# Side-chain substitutions in a minibinder against a polyketide cyclase

A methionine on a helix of the target, a polyketide cyclase from Actinomycetota, lay at the heart of the binding site, with leucines, a valine and an isoleucine nearby and arginines around the rim. The starting design was a 75-residue minibinder. Nothing was tested at the bench, so all structures and binding outcomes here are computed predictions.

Target sequence: MARYTITFRTPRAPHDAFSYMADLRNFAAWDPGVKRVTQVEGSGGGPLAKFDVVVATGSREMMLRYVTRQYQEPRLVVIEARSRMLTSIDRISIDDDPGFGSLITYDAELRLNGPLQIVDCLLKPMFMRIGDRAARGLIGALDGAAVAS

Starting binder sequence: DYNYSFRGDRGNDYYYTAKDNFPLRRDVEIGAAVLLAIAEALRRRARSGGVSDRERRDLLEMAQQLTVIALKALQ

Here is the predicted structure of the unmutated complex.
Amino acid sequence: MARYTITFRTPRAPHDAFSYMADLRNFAAWDPGVKRVTQVEGSGGGPLAKFDVVVATGSREMMLRYVTRQYQEPRLVVIEARSRMLTSIDRISIDDDPGFGSLITYDAELRLNGPLQIVDCLLKPMFMRIGDRAARGLIGALDGAAVAS
Amino acid sequence: DYNYSFRGDRGNDYYYTAKDNFPLRRDVEIGAAVLLAIAEALRRRARSGGVSDRERRDLLEMAQQLTVIALKALQ
């Protein structure tokens, strides 16, 4: 299993940031690996929202159906895609950041299912690179700033 | 420079900048090569005469998902 977590600040208010993140129609705008999103249930973010997300590189693509698993506006949304080979879980947590806006934690988990679990350790460096690329796009889309170390 | 956290398998957080702690390109390339080799093995099995139509579709879908992950990591 590979897990990528990033915490960053945004000047957006918690409800605004939450609405943007929970609506996966925005996914293609911030993750360069997402080619298109079609909403298949609900309208925007919501506890019943489902999205078909096409992930692509070059001429190769896959479609994953993302299902909203938890929806606790404006603090938490959990969205999951399951297939025979992989499980992807995105957990977005939003806290107040007084004087600035919001503090966002984006926690992405990817694992291989079934017998391919044996090679899950190979996902770690790959998913760190994939996650970093997506996080830079997300920070840009939300006018974000890094948390100072 | 900026920092962001990365959480490991056991919940440990990692901090790194774009300059310092990014995974080595070699480790990404090794992982991608292994996933692509597995994907090709699945495609070869899908072409064999001993699999049902459902098994063939499953094998090809699995191969495609591994291929997309590996190629995205190499971008």

Each step made one or two substitutions in the baseline, meaning the best binder up to that point, and was judged against it.

## 1. F22K and L35Y

Incorporating F22K and L35Y was predicted to reduce affinity sharply. Binder loop residue F22 had rested against target R129 and D132, while L35, in the first helix, had touched the target's central methionine, M126. The variant could not be placed reliably and was dropped. A lysine near an arginine, or a hydroxyl in a nonpolar patch, could each be costly, but neither was tested alone.

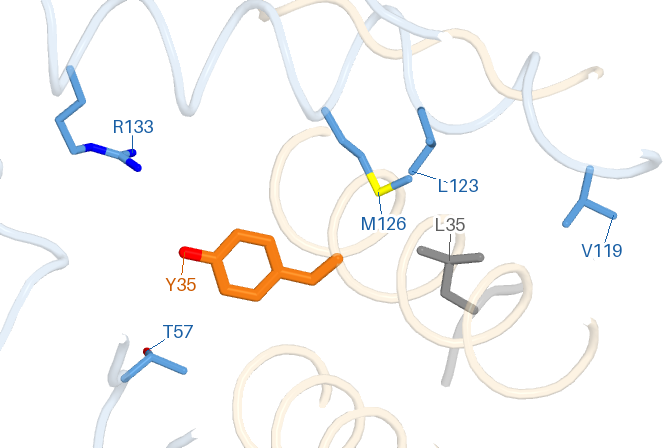
L35Y laid onto the earlier pose near target V119, L123 and M126, with the old side chain gray, the new one orange and target residues blue. These views use one predicted model apiece and draw its polar contacts as dashes; the text counts only contacts that most of the models share.

## 2. I38V and L66E

I38V with L66E was flagged for a steep fall in predicted affinity and was rejected. Binder I38 had contacted target V119, and L66, in the second helix, had nestled among target M85, L112 and L116. No dependable bound arrangement emerged. Burying a carboxylate among those hydrophobic groups was a plausible cause, although the shorter valine may have contributed.

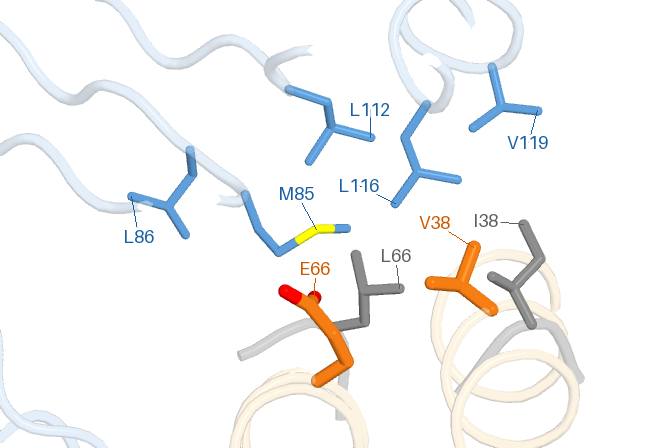
L66E and I38V laid onto the earlier pose, with target M85, L86, L112, L116 and V119.

## 3. L35F

L35F rendered the binder far more potent in modelled binding and entered the baseline. Where leucine had reached only target M126, phenylalanine also reached L112, V119, L122 and L123. The larger nonpolar ring probably filled a hollow that leucine had left partly empty. The binder shifted as well: its D58 and E61 met target M85, while its I38 left target V119.

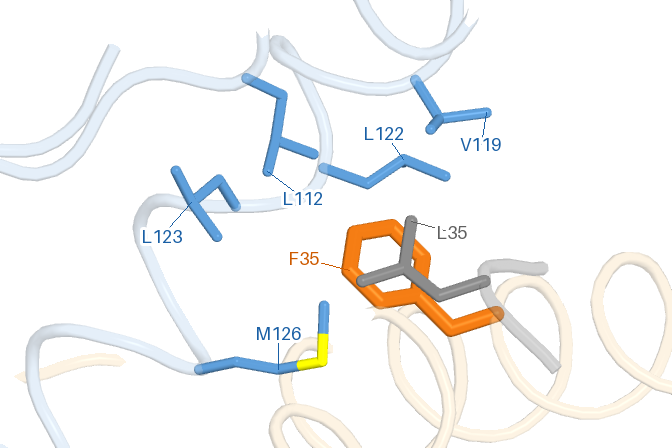
L35F among target L112, V119, L122, L123 and M126.

## 4. D20Q and A73Q

The binder with D20Q and A73Q was expected to bind much less avidly than the baseline, which stayed in place. Its loop residue D20 had formed a salt bridge with target K124, and its A73, late in the second helix, had sat against target M126 and I130. The variant found no convincing position. Lost charge pairing, crowding by the longer side chain at 73, or both could have been responsible.

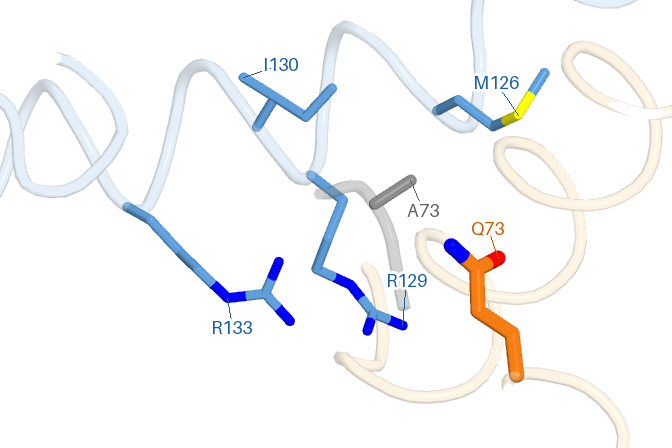
A73Q laid onto the earlier pose beside target M126, R129, I130 and R133.

## 5. D13N and K72L

D13N and K72L were expected to strengthen the complex, and both were carried forward. In the binder's second strand, N13 grazed target A146, where aspartate had made no lasting contact. In its second helix, L72 retained the lysine's contacts with target T57 and I130 and the backbone hydrogen bond to R133, while target V55 now met binder V68 instead. Leucine may have suited these largely nonpolar surroundings better than a charge, but the gain belonged to the pair.

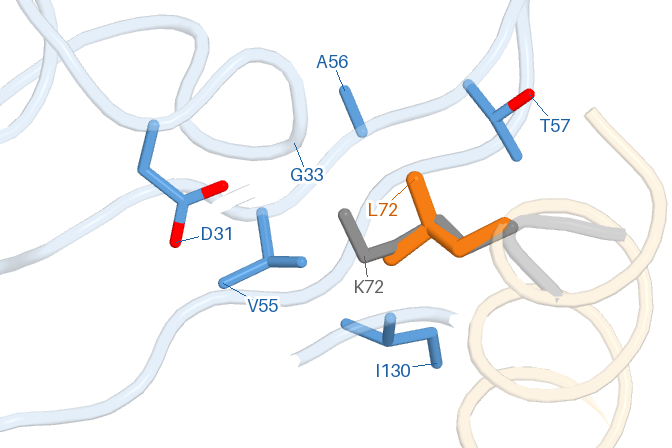
K72L with nearby target residues, including V55, T57 and I130.

## 6. N21G

Incorporating N21G left predicted affinity about the same, so the asparagine stayed. This binder loop residue had only brushed target M128, and glycine made no persistent contact, suggesting that there was little to lose.

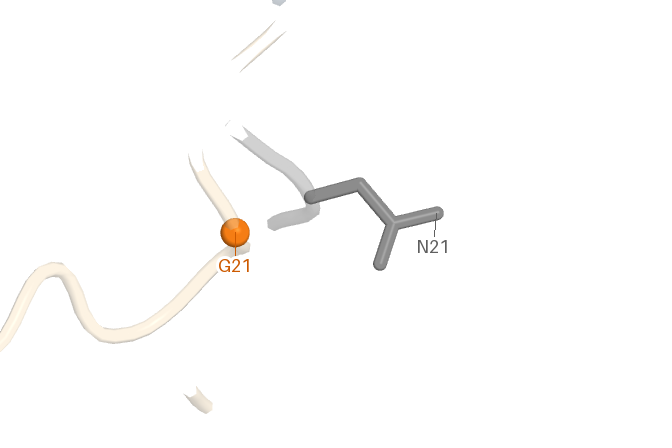
N21G, with no target residue near enough to draw.

## 7. T17R and L42F

Computed affinity came out flat for T17R with L42F, and neither was kept. In the binder's second strand, arginine lost the threonine's faint contact with target T5 and I6. In its first helix, F42 reached target L116, which leucine had not. Binder Y14 also parted from target I139, and binder Y16 from target Y4 and I6, so gains and losses may have cancelled.

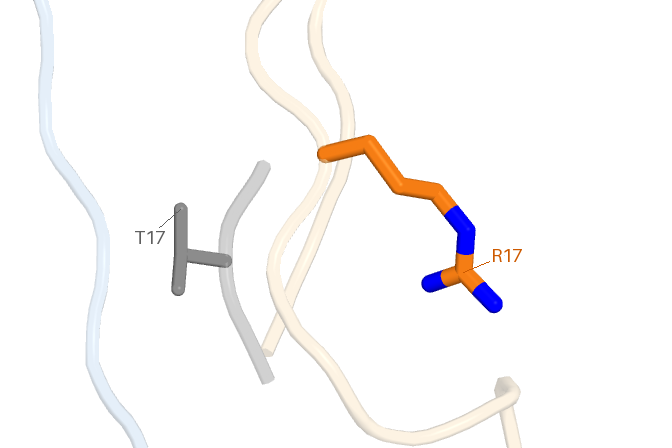
T17R, with the old binder laid onto the new pose and no target residue within drawing range.

## 8. T67Y

T67Y made the modelled binder neither more nor less potent and was set aside. Both side chains at this second-helix position leaned on target R60, and the larger ring found no additional partner.

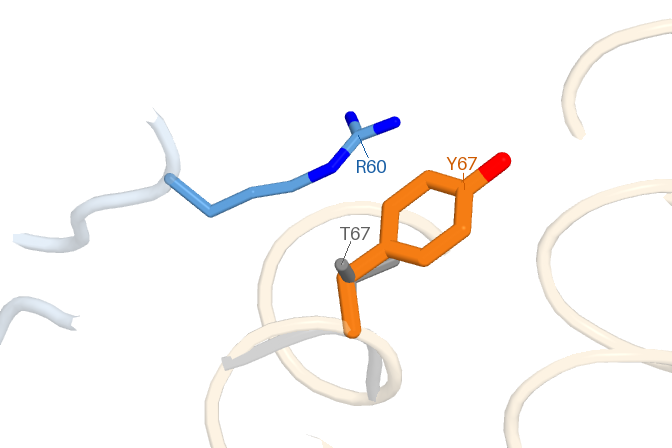
T67Y beside target R60.

## 9. F22P

With F22P, the binder was predicted to bind more avidly, and it became the baseline. By this stage F22 had no stable target contact, and proline only skimmed target M128. The gains lay along the binder's second strand: Y14 met target D143, Y16 hydrogen-bonded to target R136 while leaving target Y4, and T17 paired backbone to backbone with target T7. Proline restricts backbone rotation, so it may have shaped the loop in a way that seated the adjoining strand.

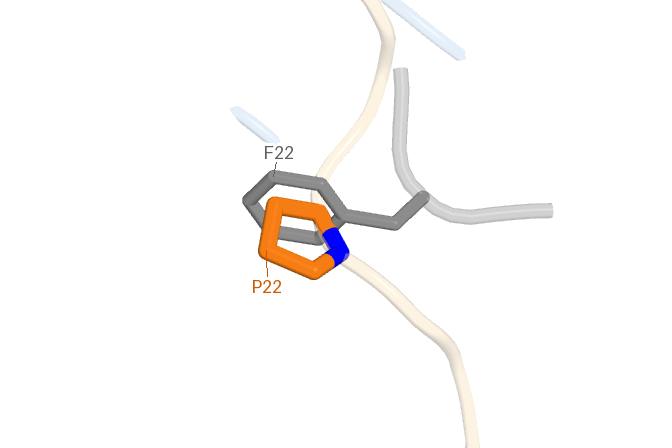
F22P, with no target residue close enough to show.

## 10. K19A

K19A was expected to weaken the complex and was discarded. The binder's loop lysine had lain against target T5 and shared a backbone hydrogen bond with it, whereas alanine merely grazed target R3. Binder Y14 lost target G140 and D143, and binder Y16 traded its hydrogen bond to target R136 for one to target Y4. Alanine has the same backbone groups, so the lysine side chain probably helped hold them in position.

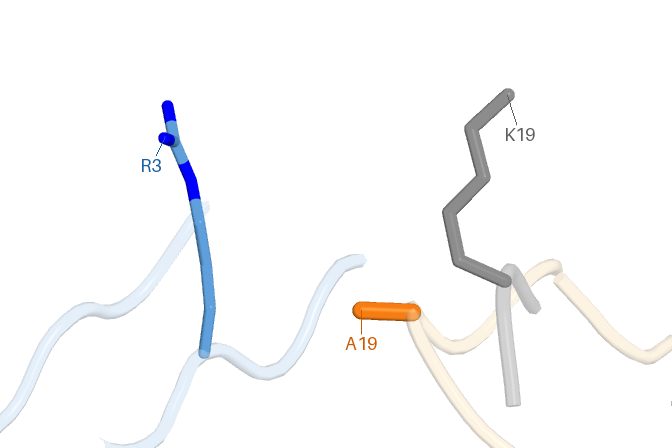
K19A near target R3, with the old binder laid onto the new pose.

## 11. F35V and L66M

Incorporating F35V and L66M lowered predicted affinity, and the baseline stood. Binder V35 kept target L122 and M126 but no longer reached L112, V119 or L123. Binder M66 touched target L116 just as leucine had. The contacts pointed to the missing ring as the likelier cause, consistent with step 3, though the substitutions were not separated.

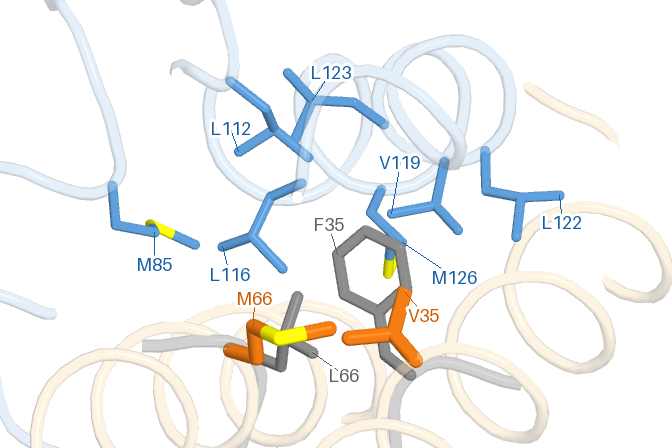
F35V and L66M with target M85, L112, L116, V119, L122, L123 and M126.

## 12. A73S

A73S registered no real change in computed affinity and was not adopted. Serine sat against target M126 and I130 as alanine had, with some reshuffling of neighbouring contacts. Its small size apparently made the added hydroxyl tolerable.

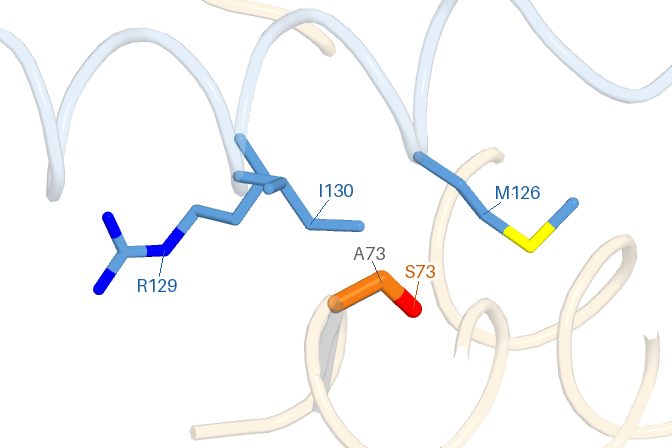
A73S beside target M126, R129 and I130.

## 13. A73L and Q75M

A73L with Q75M rendered the binder far less potent in the prediction, and both were rejected. Binder A73 had fitted against target M126 and I130, and the terminal Q75 had hydrogen-bonded to target T57 and R133. No trustworthy pose remained to inspect. Together with steps 4 and 12, this suggested limited room at position 73, although methionine also removed the polar amide at 75.

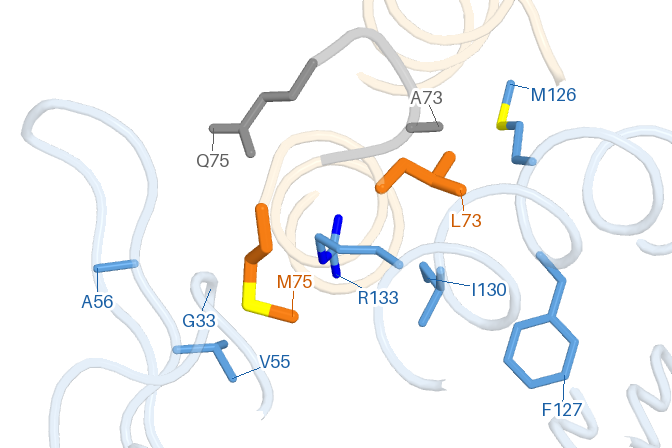
A73L and Q75M laid onto the earlier pose, near target V55, M126, F127, I130 and R133.

## 14. Y14F

The Y14F binder was expected to bind about as avidly as the baseline, so tyrosine remained. Either ring at this strand position covered target I139, G140 and D143, implying that the hydroxyl added little.

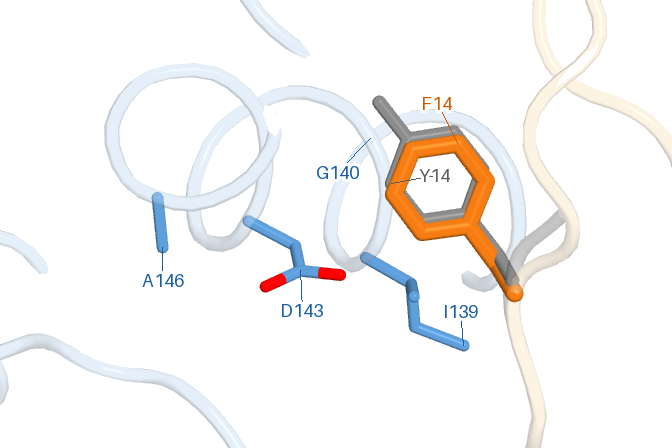
Y14F with target I139, G140, D143 and A146.

## 15. N13E

N13E was expected to leave the complex essentially unchanged and was not retained. Binder N13 now had no consistent partner, and glutamate only brushed target A145 and A146. The position seemed too peripheral for charge to matter much.

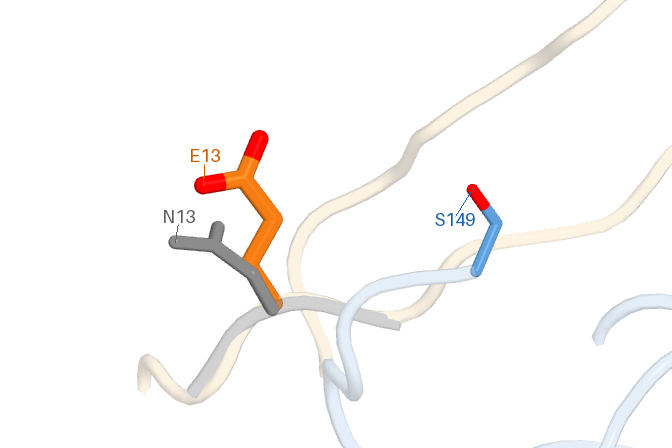
N13E near target S149.

## 16. R10W and T17S

Incorporating R10W and T17S reduced predicted affinity, leaving the baseline as it was. Neither arginine nor tryptophan at binder loop position 10 engaged the target, but S17 lost the threonine's backbone bond to target T7. The binder moved, its F6 leaving target R136 and I139 and its Y14 leaving I139. Branched threonine favors strands more than serine does, which might explain this, but an indirect effect of tryptophan remained possible.

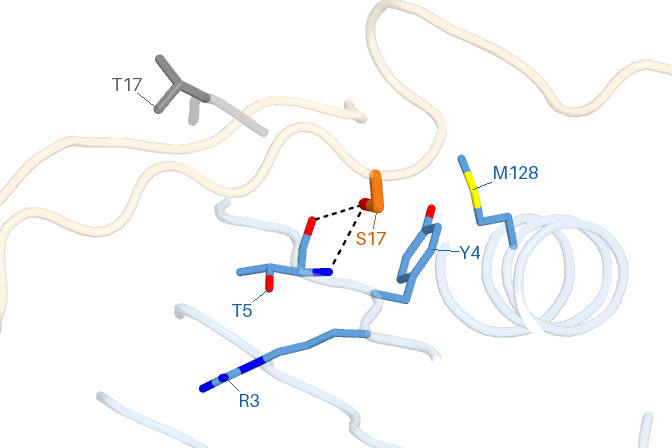
T17S with target R3, Y4, T5 and M128, the old binder laid onto the new pose.

## 17. T17S and A32W

T17S with A32W was marked far down in predicted affinity and was dropped. Binder S17 again lacked the bond to target T7, while binder Y14 lost target G140 and D143, and binder Y16 its hydrogen bond to target R136. In the first helix, W32 only grazed target M126, as alanine had. The contacts did not explain why this pair fared worse than the previous one.

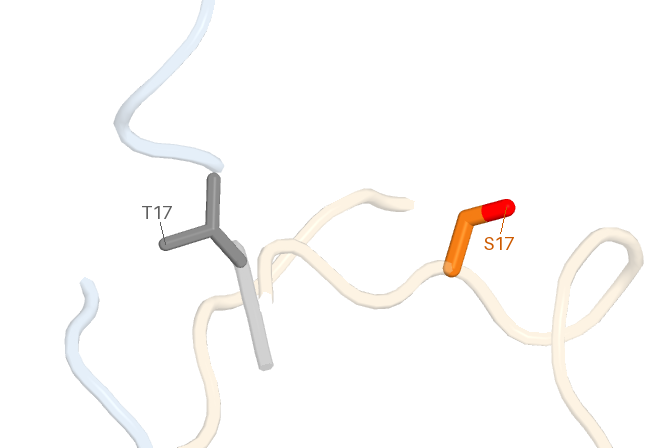
T17S, with the old binder laid onto the new pose and no target residue near enough to include.

## The best design and what the target favored

The best design came from step 9 and carried D13N, F22P, L35F and K72L. It was predicted to bind far better than the start, with a confidently modelled interface.

Final binder sequence: DYNYSFRGDRGNNYYYTAKDNPPLRRDVEIGAAVFLAIAEALRRRARSGGVSDRERRDLLEMAQQLTVIALLALQ

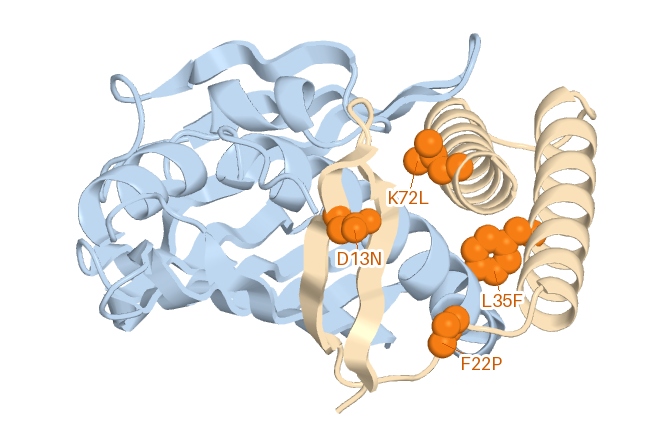
The whole final complex, with the target pale blue, the binder pale orange and side chains that differ from the start as orange spheres.

Above all, the predictions favored phenylalanine at binder position 35, set against target L112, V119, L122, L123 and M126. Around it they favored nonpolar side chains at 66 and 72 and a small one at 73, although those preferences rested largely on paired substitutions.

A second contact area drew on the binder's strand and loop. The favored arrangement had aromatic rings at 14 and 16 against the target helix bearing I139, binder T17 and K19 pairing with the backbone of target T7 and T5, and proline at 22. Binder positions 13, 21 and 67 tolerated the single changes tried without predicted benefit.

The predictions argued against trimming binder K19 and, less certainly, against valine or tyrosine at 35, a negative charge at 66, bulk at 73, and serine at 17 once the strand pairing had formed.